Designing a minibinder against a Streptomyces NIPSNAP family protein

Our target was a NIPSNAP family protein from Streptomyces. Its binding site spanned helices and neighboring strands, and mixed aromatic side chains with charged ones.

Target sequence: MITIHLTYEIDPYKLADFEEYGRRWVRLVNRFGGTHHGYFLPGEGDSDIAYALFSFGSFAEYERYRNASFEDPECQAAFELARTTRCIRRHERRFLKPLDAGM

Starting minibinder, 86 residues long: GEIEAFREMKDLFLADAKKKGASPEVIQYIENFYDGLIKEYNGGVDMKPFAEFIETLEKDFGMDISIKTAQAYMRIMDDMQGPNPP

A model of the two together, with the target as the first chain:
């Protein structure tokens, strides 16, 4: 099991576009066999930082998802949404080991 | 460029495999995969072979690819590609 942690720097004037991006990727990650844990939007504090977390059973499963996404029409539309709105200024991806706590 | 990225990825996986005491067969597979990509590079990058490479290491060879290696690999992949999924 591997967990993917995303930190996003977003344009706060385009928060609605980022929300749509996040709603799409929750569905898409789940469709490709991942488990999405949610997007976490700016509340109090920084106005332009958001997070997301999801997991796959292995690094190979994550890489297969990523590869398949390049040919998937819904993923392509989500790439285009990010490109045209420029709601995401930059992002950082980190891989984490989930704690095995029987959850 | 892509040739430099392939060499960097080759070095990452070789270092991880050697640290884990991987067999000569695993070492040779990693070398052959990346040397083949470099030899046949034609200006484009097909991502499908990389997913198969990772699966072969984990499932066929039982190599537990380190988080450090996975992180560095994805940084290189992000630099080589345009839009990427999360």

The binder met this site with its third and fourth helices, the loop between them, and its C-terminal tail. All structures and outcomes here were predicted by computation, and none was verified by experiment. Every substitution was in the binder, and each variant was built on and compared with the current lead, the best design up to that point.

1. Gln71Asn + Pro86Gln was evaluated for its effect on binding, and the prediction was favorable. At the tip of the tail, proline had rested against target Leu6, Trp25 and Phe54. Glutamine kept the latter two, hydrogen-bonded to target Tyr65, and used its backbone to bond with target Tyr8, Tyr21 and Tyr39. Asn71 stayed on target Phe95 but lost a bond to the Arg93 backbone. A flexible, polar tip may have suited the tyrosine hydroxyls, though neither substitution was tested alone. This variant became the current lead.

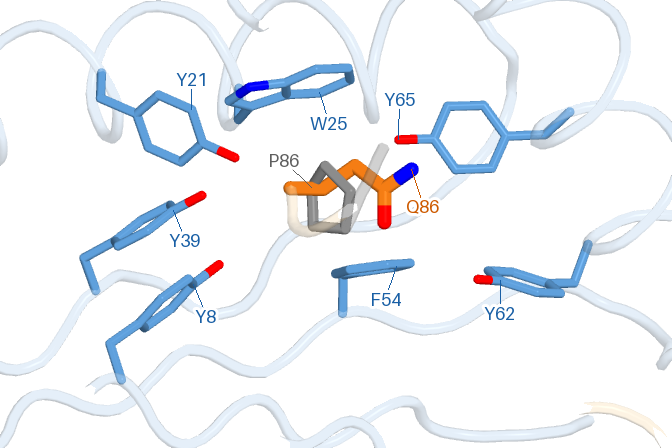
Pro86Gln, with the old side chain in gray, the new one in orange, and target residues including Tyr8, Tyr21, Trp25, Tyr39 and Tyr65 in blue. Throughout, dashed lines are the polar contacts of just the one model drawn; the description keeps to bonds found in a majority of the models.

2. Introduced into the binder, Glu52Asp + Ala70Phe + Asn84His improved the predicted affinity. Asp52 formed a salt bridge with target Arg64, which glutamate had only grazed. The binder's new Phe70 added target Tyr62 to alanine's partners, Phe59 and Phe95, plausibly filling that aromatic patch better. His84 gave up a backbone bond to target Arg93 but gained Tyr65, Arg66 and a hydrogen bond to Ser69. Any of the three could have helped, and all were carried forward.

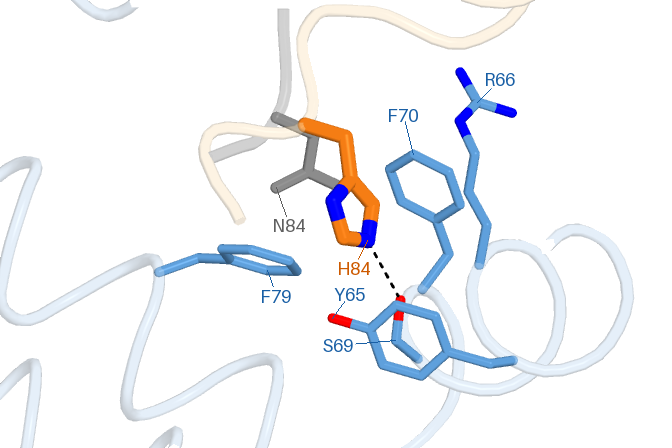
Asn84His beside target Tyr65, Arg66, Ser69, Phe70 and Phe79.

3. After Phe50Tyr + Asn71Ser, the binder was predicted to bind much as before. Either ring at position 50 only brushed target Glu63. Serine largely let go of target Phe95, which suggested that asparagine's packing there had contributed little. The current lead stayed.

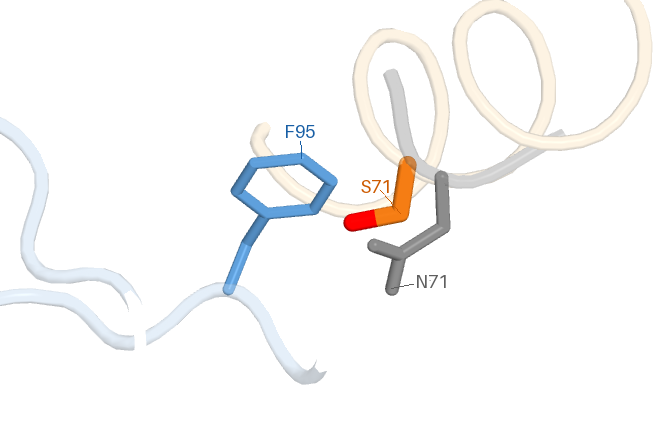
Asn71Ser next to target Phe95.

4. For Ala51Lys + Glu55Trp + Tyr73Lys, the computed verdict on binding was unfavorable. Trp55 lay against target Ala60 and Arg64 but could not replace glutamate's salt bridge. Lys51 exchanged alanine's packing on target Glu63 and Arg64 for a backbone bond to Asn67, while Lys73 paired with target Glu63 where tyrosine had packed and hydrogen-bonded. Removing an acid and adding a base near that arginine may have outweighed the new pair. The variant was dropped.

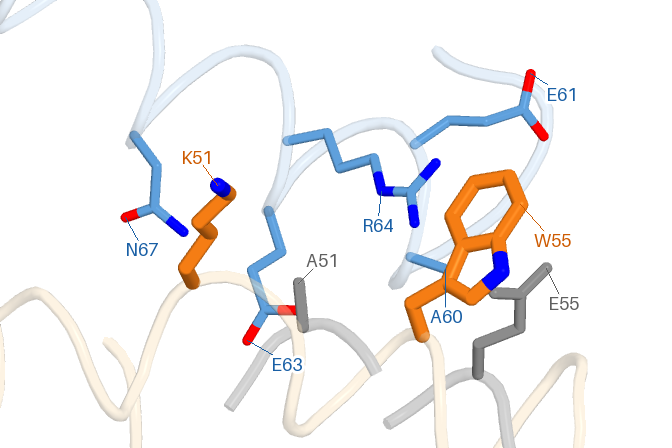
Glu55Trp and Ala51Lys facing target Ala60, Glu63, Arg64 and Asn67.

5. Ala51Tyr + Pro85Tyr gave a modelled affinity that was severely compromised. Proline had nestled against target Phe79 and His91, with its backbone bonded to Tyr8 and Tyr21; tyrosine retained only His91. Tyr51 reached target Asn67 instead of Arg64, and binder Asp52 lost its salt bridge. Bulky rings may have unsettled either region, or both. Neither was kept.

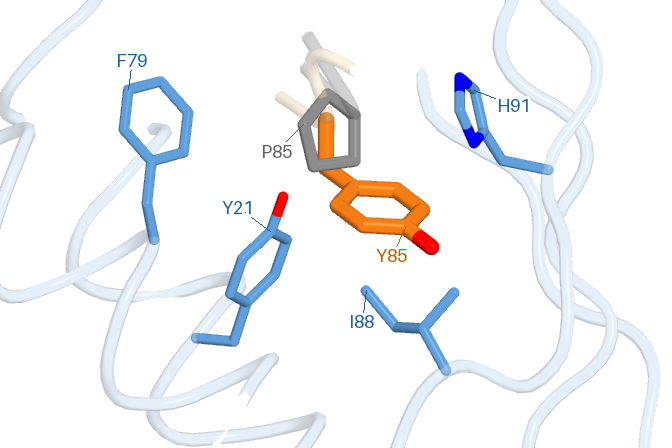
Pro85Tyr among target Tyr21, Phe79, Ile88 and His91.

6. After Phe50Leu + Asp52Val, the binder was expected to bind more loosely. Leucine, like phenylalanine, hardly met target Glu63. Valine had no lasting contact with the target, so the salt bridge from position 52 to target Arg64 disappeared. That was the most visible explanation, although an effect of Leu50 within the binder could not be excluded. The current lead was unchanged.

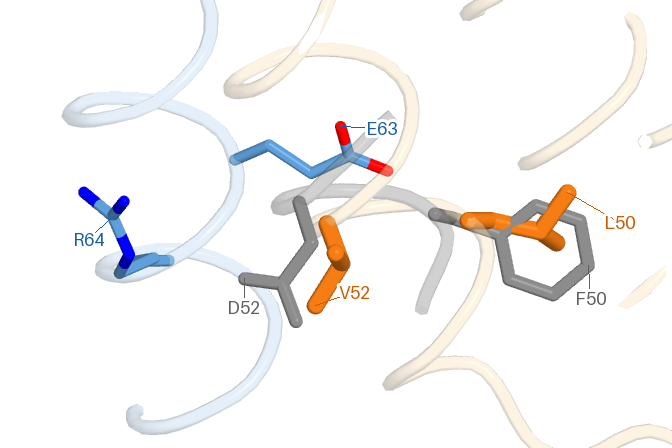
Phe50Leu and Asp52Val with target Glu63 and Arg64.

7. Asn71Arg + Met77Gln was evaluated, and the predicted effect on binding was neutral. Arg71 kept target Phe95 and added a salt bridge to Glu92. Gln77 hydrogen-bonded to target Glu63 and Arg66, which methionine had scarcely reached. Why did extra bonds bring no gain? Perhaps they only repaid the cost of taking polar groups out of water. The pair was not adopted.

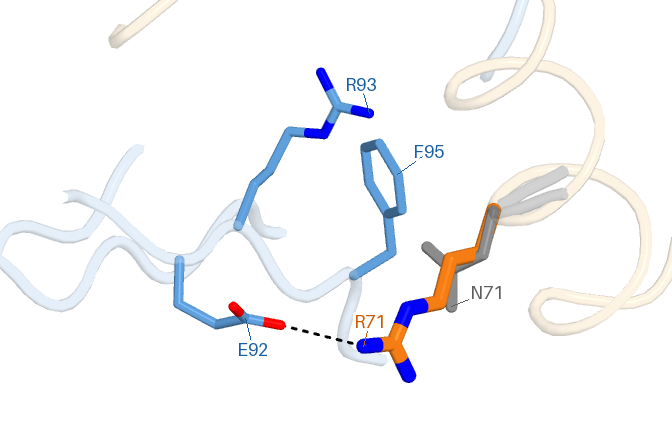
Asn71Arg alongside target Glu92, Arg93 and Phe95.

8. Introduced together, Tyr73Met + Met74Ala + Gln81Arg lowered the predicted affinity. Met73 lost tyrosine's hydrogen bond to target Glu63, and Ala74 kept target Phe95 but fell short of Tyr62 and Glu63. Arg81 gained a salt bridge to target Glu63, yet placed a positive charge beside Arg66, glutamine's former hydrogen-bond partner. Thinner packing and repulsion were both plausible costs, and the current lead stood.

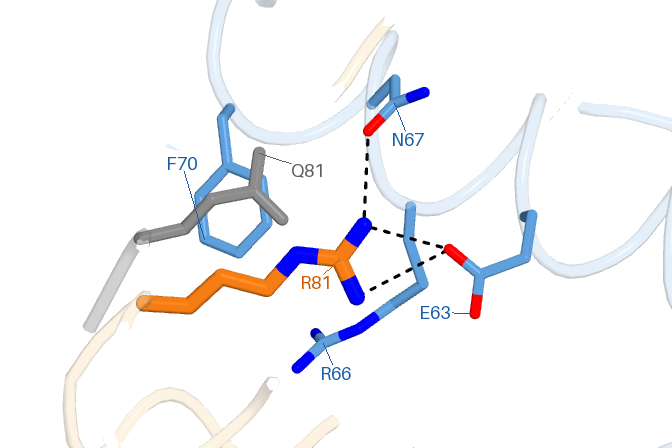
Gln81Arg near target Glu63, Arg66, Asn67 and Phe70.

9. After Ile67Pro + Pro83Ser, the binder was predicted to bind tighter. Pro67 kept target Phe95 and Lys97 and traded Ile2 and Leu96 for Phe59. Proline often fits well near the start of a helix, as it may have here in the fourth. In the tail, Ser83 hydrogen-bonded to target His91, where proline had merely skimmed target Phe70. Binder Pro85 and Gln86 gained contacts while His84 lost some, suggesting that the tail had resettled. Both substitutions entered the current lead, their contributions unresolved.

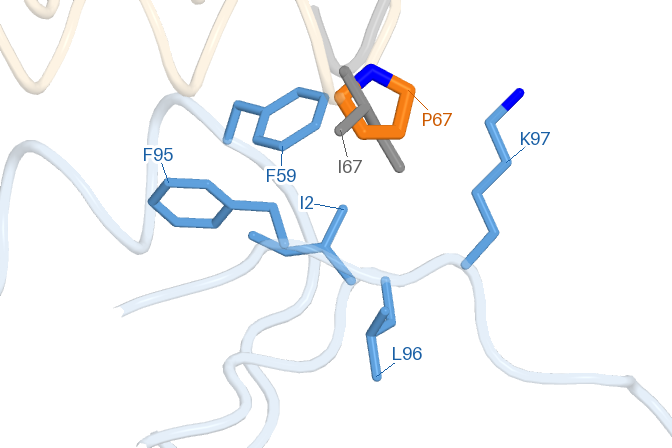
Ile67Pro with target Ile2, Phe59, Phe95, Leu96 and Lys97.

10. For Asp52Ser + Glu55Ala, the binding prediction was unfavorable. Both acids on the third helix had formed salt bridges with target Arg64, and their small, neutral replacements made only glancing contact. Little else changed, so this gave us good reason to think that negative charge mattered here, without telling us which acid mattered more. Both acids were retained.

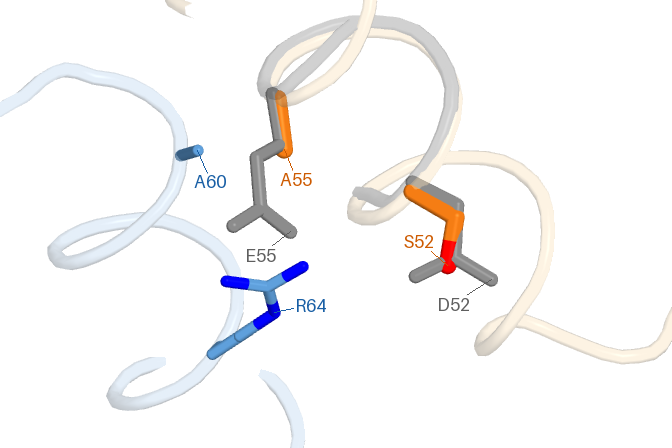
Glu55Ala and Asp52Ser opposite target Ala60 and Arg64.

11. Glu55Leu + Asp78Lys left the computed affinity far weaker. Leu55 touched target Ala60 in place of the salt bridge to Arg64. On the fourth helix, Asp78 had bridged target Arg66 and Arg93, whereas lysine found no stable partner. Losing charge pairs on both helices, with a charge reversal beside those arginines, probably explained the size of the drop. The variant was discarded.

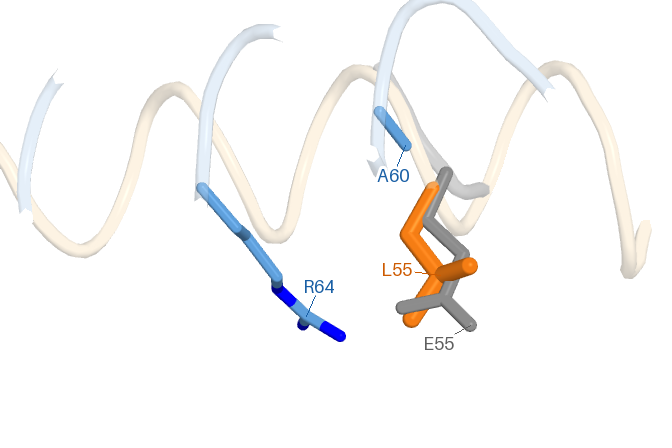
Glu55Leu beside target Ala60 and Arg64.

12. After Pro67Gln + Gln81Arg, looser binding was predicted. Gln67 preserved proline's contacts and even added a bond to the backbone of target Leu96. Arg81 again paired with target Glu63 at the price of sitting near Arg66, and binder Asp64 lost its salt bridge to target Lys97. Both variants containing Arg81 had now fared worse, which was consistent with repulsion but did not isolate it. The current lead remained.

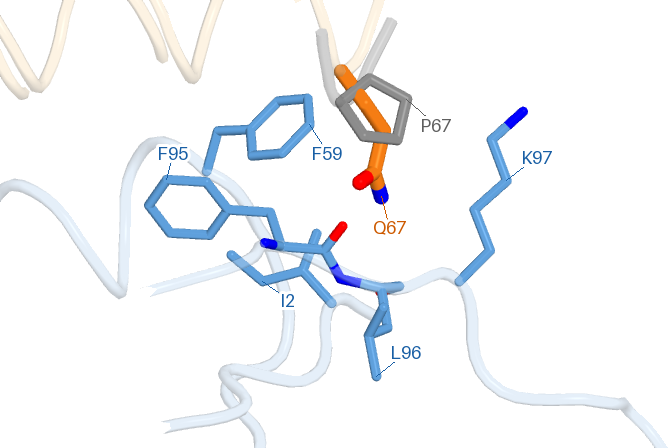
Pro67Gln with target Ile2, Phe59, Phe95, Leu96 and Lys97.

13. Phe50Ile + Asn71Asp was assessed, and the modelled effect on binding was unfavorable. Ile50 lost only a faint contact with target Glu63, and Asp71 lay on target Phe95 as asparagine had, so the direct contacts explained little. Farther along, binder Asp78 lost its salt bridge to target Arg66, hinting at an indirect effect. Neither substitution went forward.

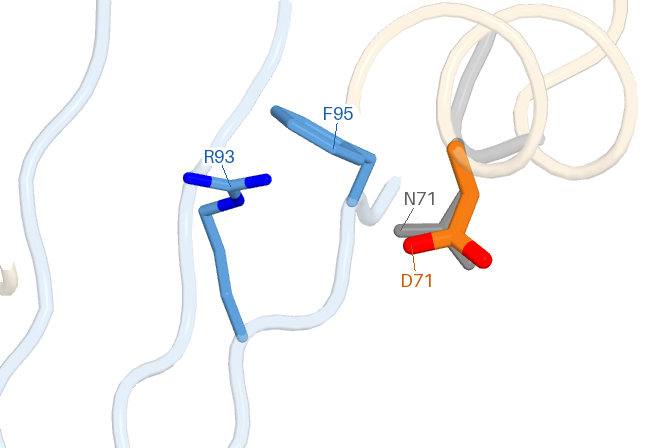
Asn71Asp next to target Arg93 and Phe95.

14. Introduced into the binder, Met74Asp + Gln81Asn conserved the predicted affinity. Asp74 gave up methionine's packing against target Tyr62 and Glu63 but formed salt bridges with Arg66 and Arg93. Meanwhile, the shorter Asn81 no longer reached target Arg66, and binder Asp78 lost its own bridge to that residue. Gains and losses apparently cancelled, and the current lead was kept.

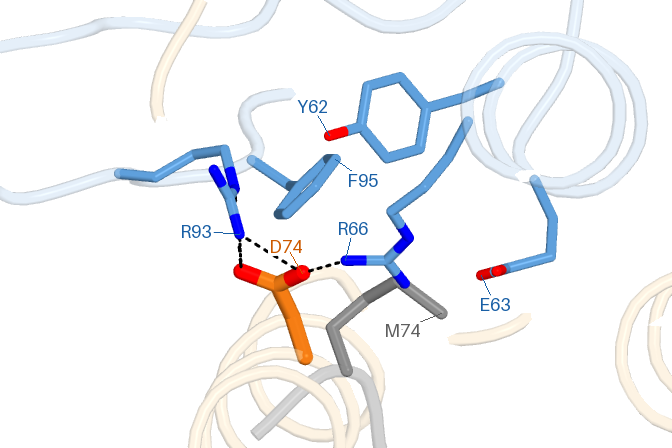
Met74Asp among target Tyr62, Glu63, Arg66, Arg93 and Phe95.

15. After Glu58Asp + Tyr73Arg + Gln86Lys, the binder was expected to hold less tightly. Glu58 had hydrogen-bonded to the backbone of target Phe59 and Ala60, and aspartate, one carbon shorter, seemed unable to reach. Arg73 replaced tyrosine's packing and hydrogen bond on target Glu63 with a salt bridge. Lys86 stayed against target Trp25 but lost the bonds to Tyr8, Tyr39 and Tyr65. The cost could have arisen at any of these positions, and the variant was set aside.

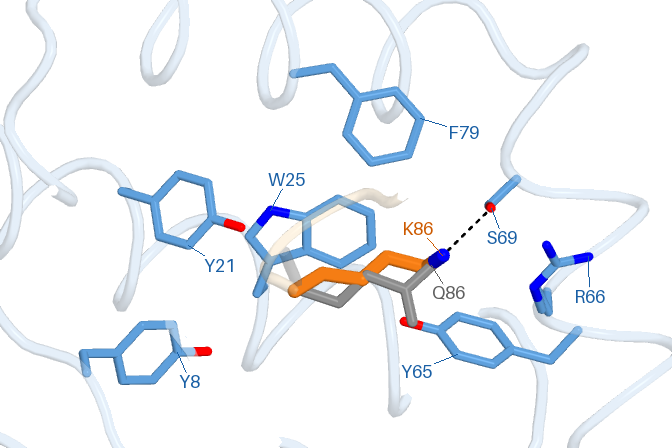
Gln86Lys with target Tyr8, Tyr21, Trp25, Tyr65, Ser69 and Phe79.

16. For Phe50His + Gln86Ile, the predicted effect on binding was unfavorable. Position 50 remained at the fringe of target Glu63. Ile86 packed against target Trp25, Tyr65, Arg66 and Phe79, but a backbone bond to Tyr62 replaced glutamine's whole hydrogen-bond network. This aromatic pocket probably rewarded polar partners as well as packing, though His50 may have shared the blame. The current lead held.

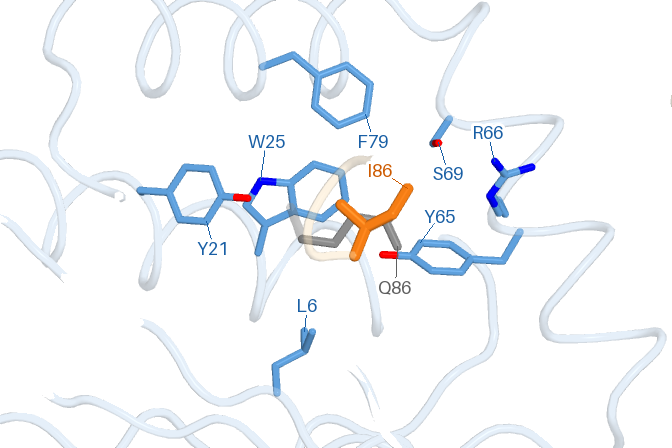
Gln86Ile among target Tyr21, Trp25, Tyr65, Arg66, Ser69 and Phe79.

The best design overall was therefore variant 9, which was predicted to bind far better than the starting design. It carried Glu52Asp + Ile67Pro + Ala70Phe + Gln71Asn + Pro83Ser + Asn84His + Pro86Gln.

Its sequence: GEIEAFREMKDLFLADAKKKGASPEVIQYIENFYDGLIKEYNGGVDMKPFADFIETLEKDFGMDISPKTFNAYMRIMDDMQGSHPQ

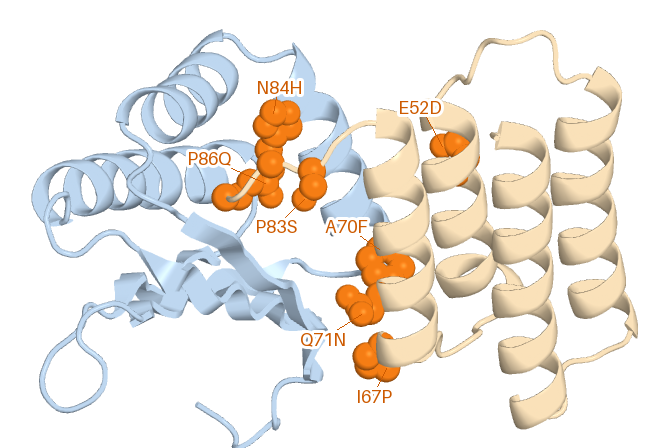
The whole final complex, with the target in pale blue, the binder in pale orange, and the side chains that differ from the start as orange spheres.

So what did this target want from a binder? Since substitutions always came in groups, the answer for any single position was an inference. Most consistently, the predictions favored acids facing the target's arginines: binder Asp52 and Glu55 against target Arg64, and binder Asp78 against target Arg66 and Arg93. They also favored nonpolar cover for target Phe59, Tyr62 and Phe95, supplied by binder Pro67, Phe70 and Met74, although an aspartate making salt bridges was tolerated at 74. Around that patch, they preferred the reach of glutamate at binder position 58 and a tyrosine at 73 for target Glu63.

In the binder's tail, the predictions favored Ser83 and His84, a compact Pro85, and a neutral, polar Gln86 bonding among the target's tyrosines. Binder positions 71 and 77 allowed some variation, but extra polar contacts there brought no gain. The changes to avoid were removing or reversing the arginine-facing acids, placing arginine at 81, adding bulk at 51 or 85, and putting lysine or isoleucine at 86. Leucine, isoleucine and histidine at binder position 50 also appeared only in poorer variants, so phenylalanine or tyrosine looked the safer choice there.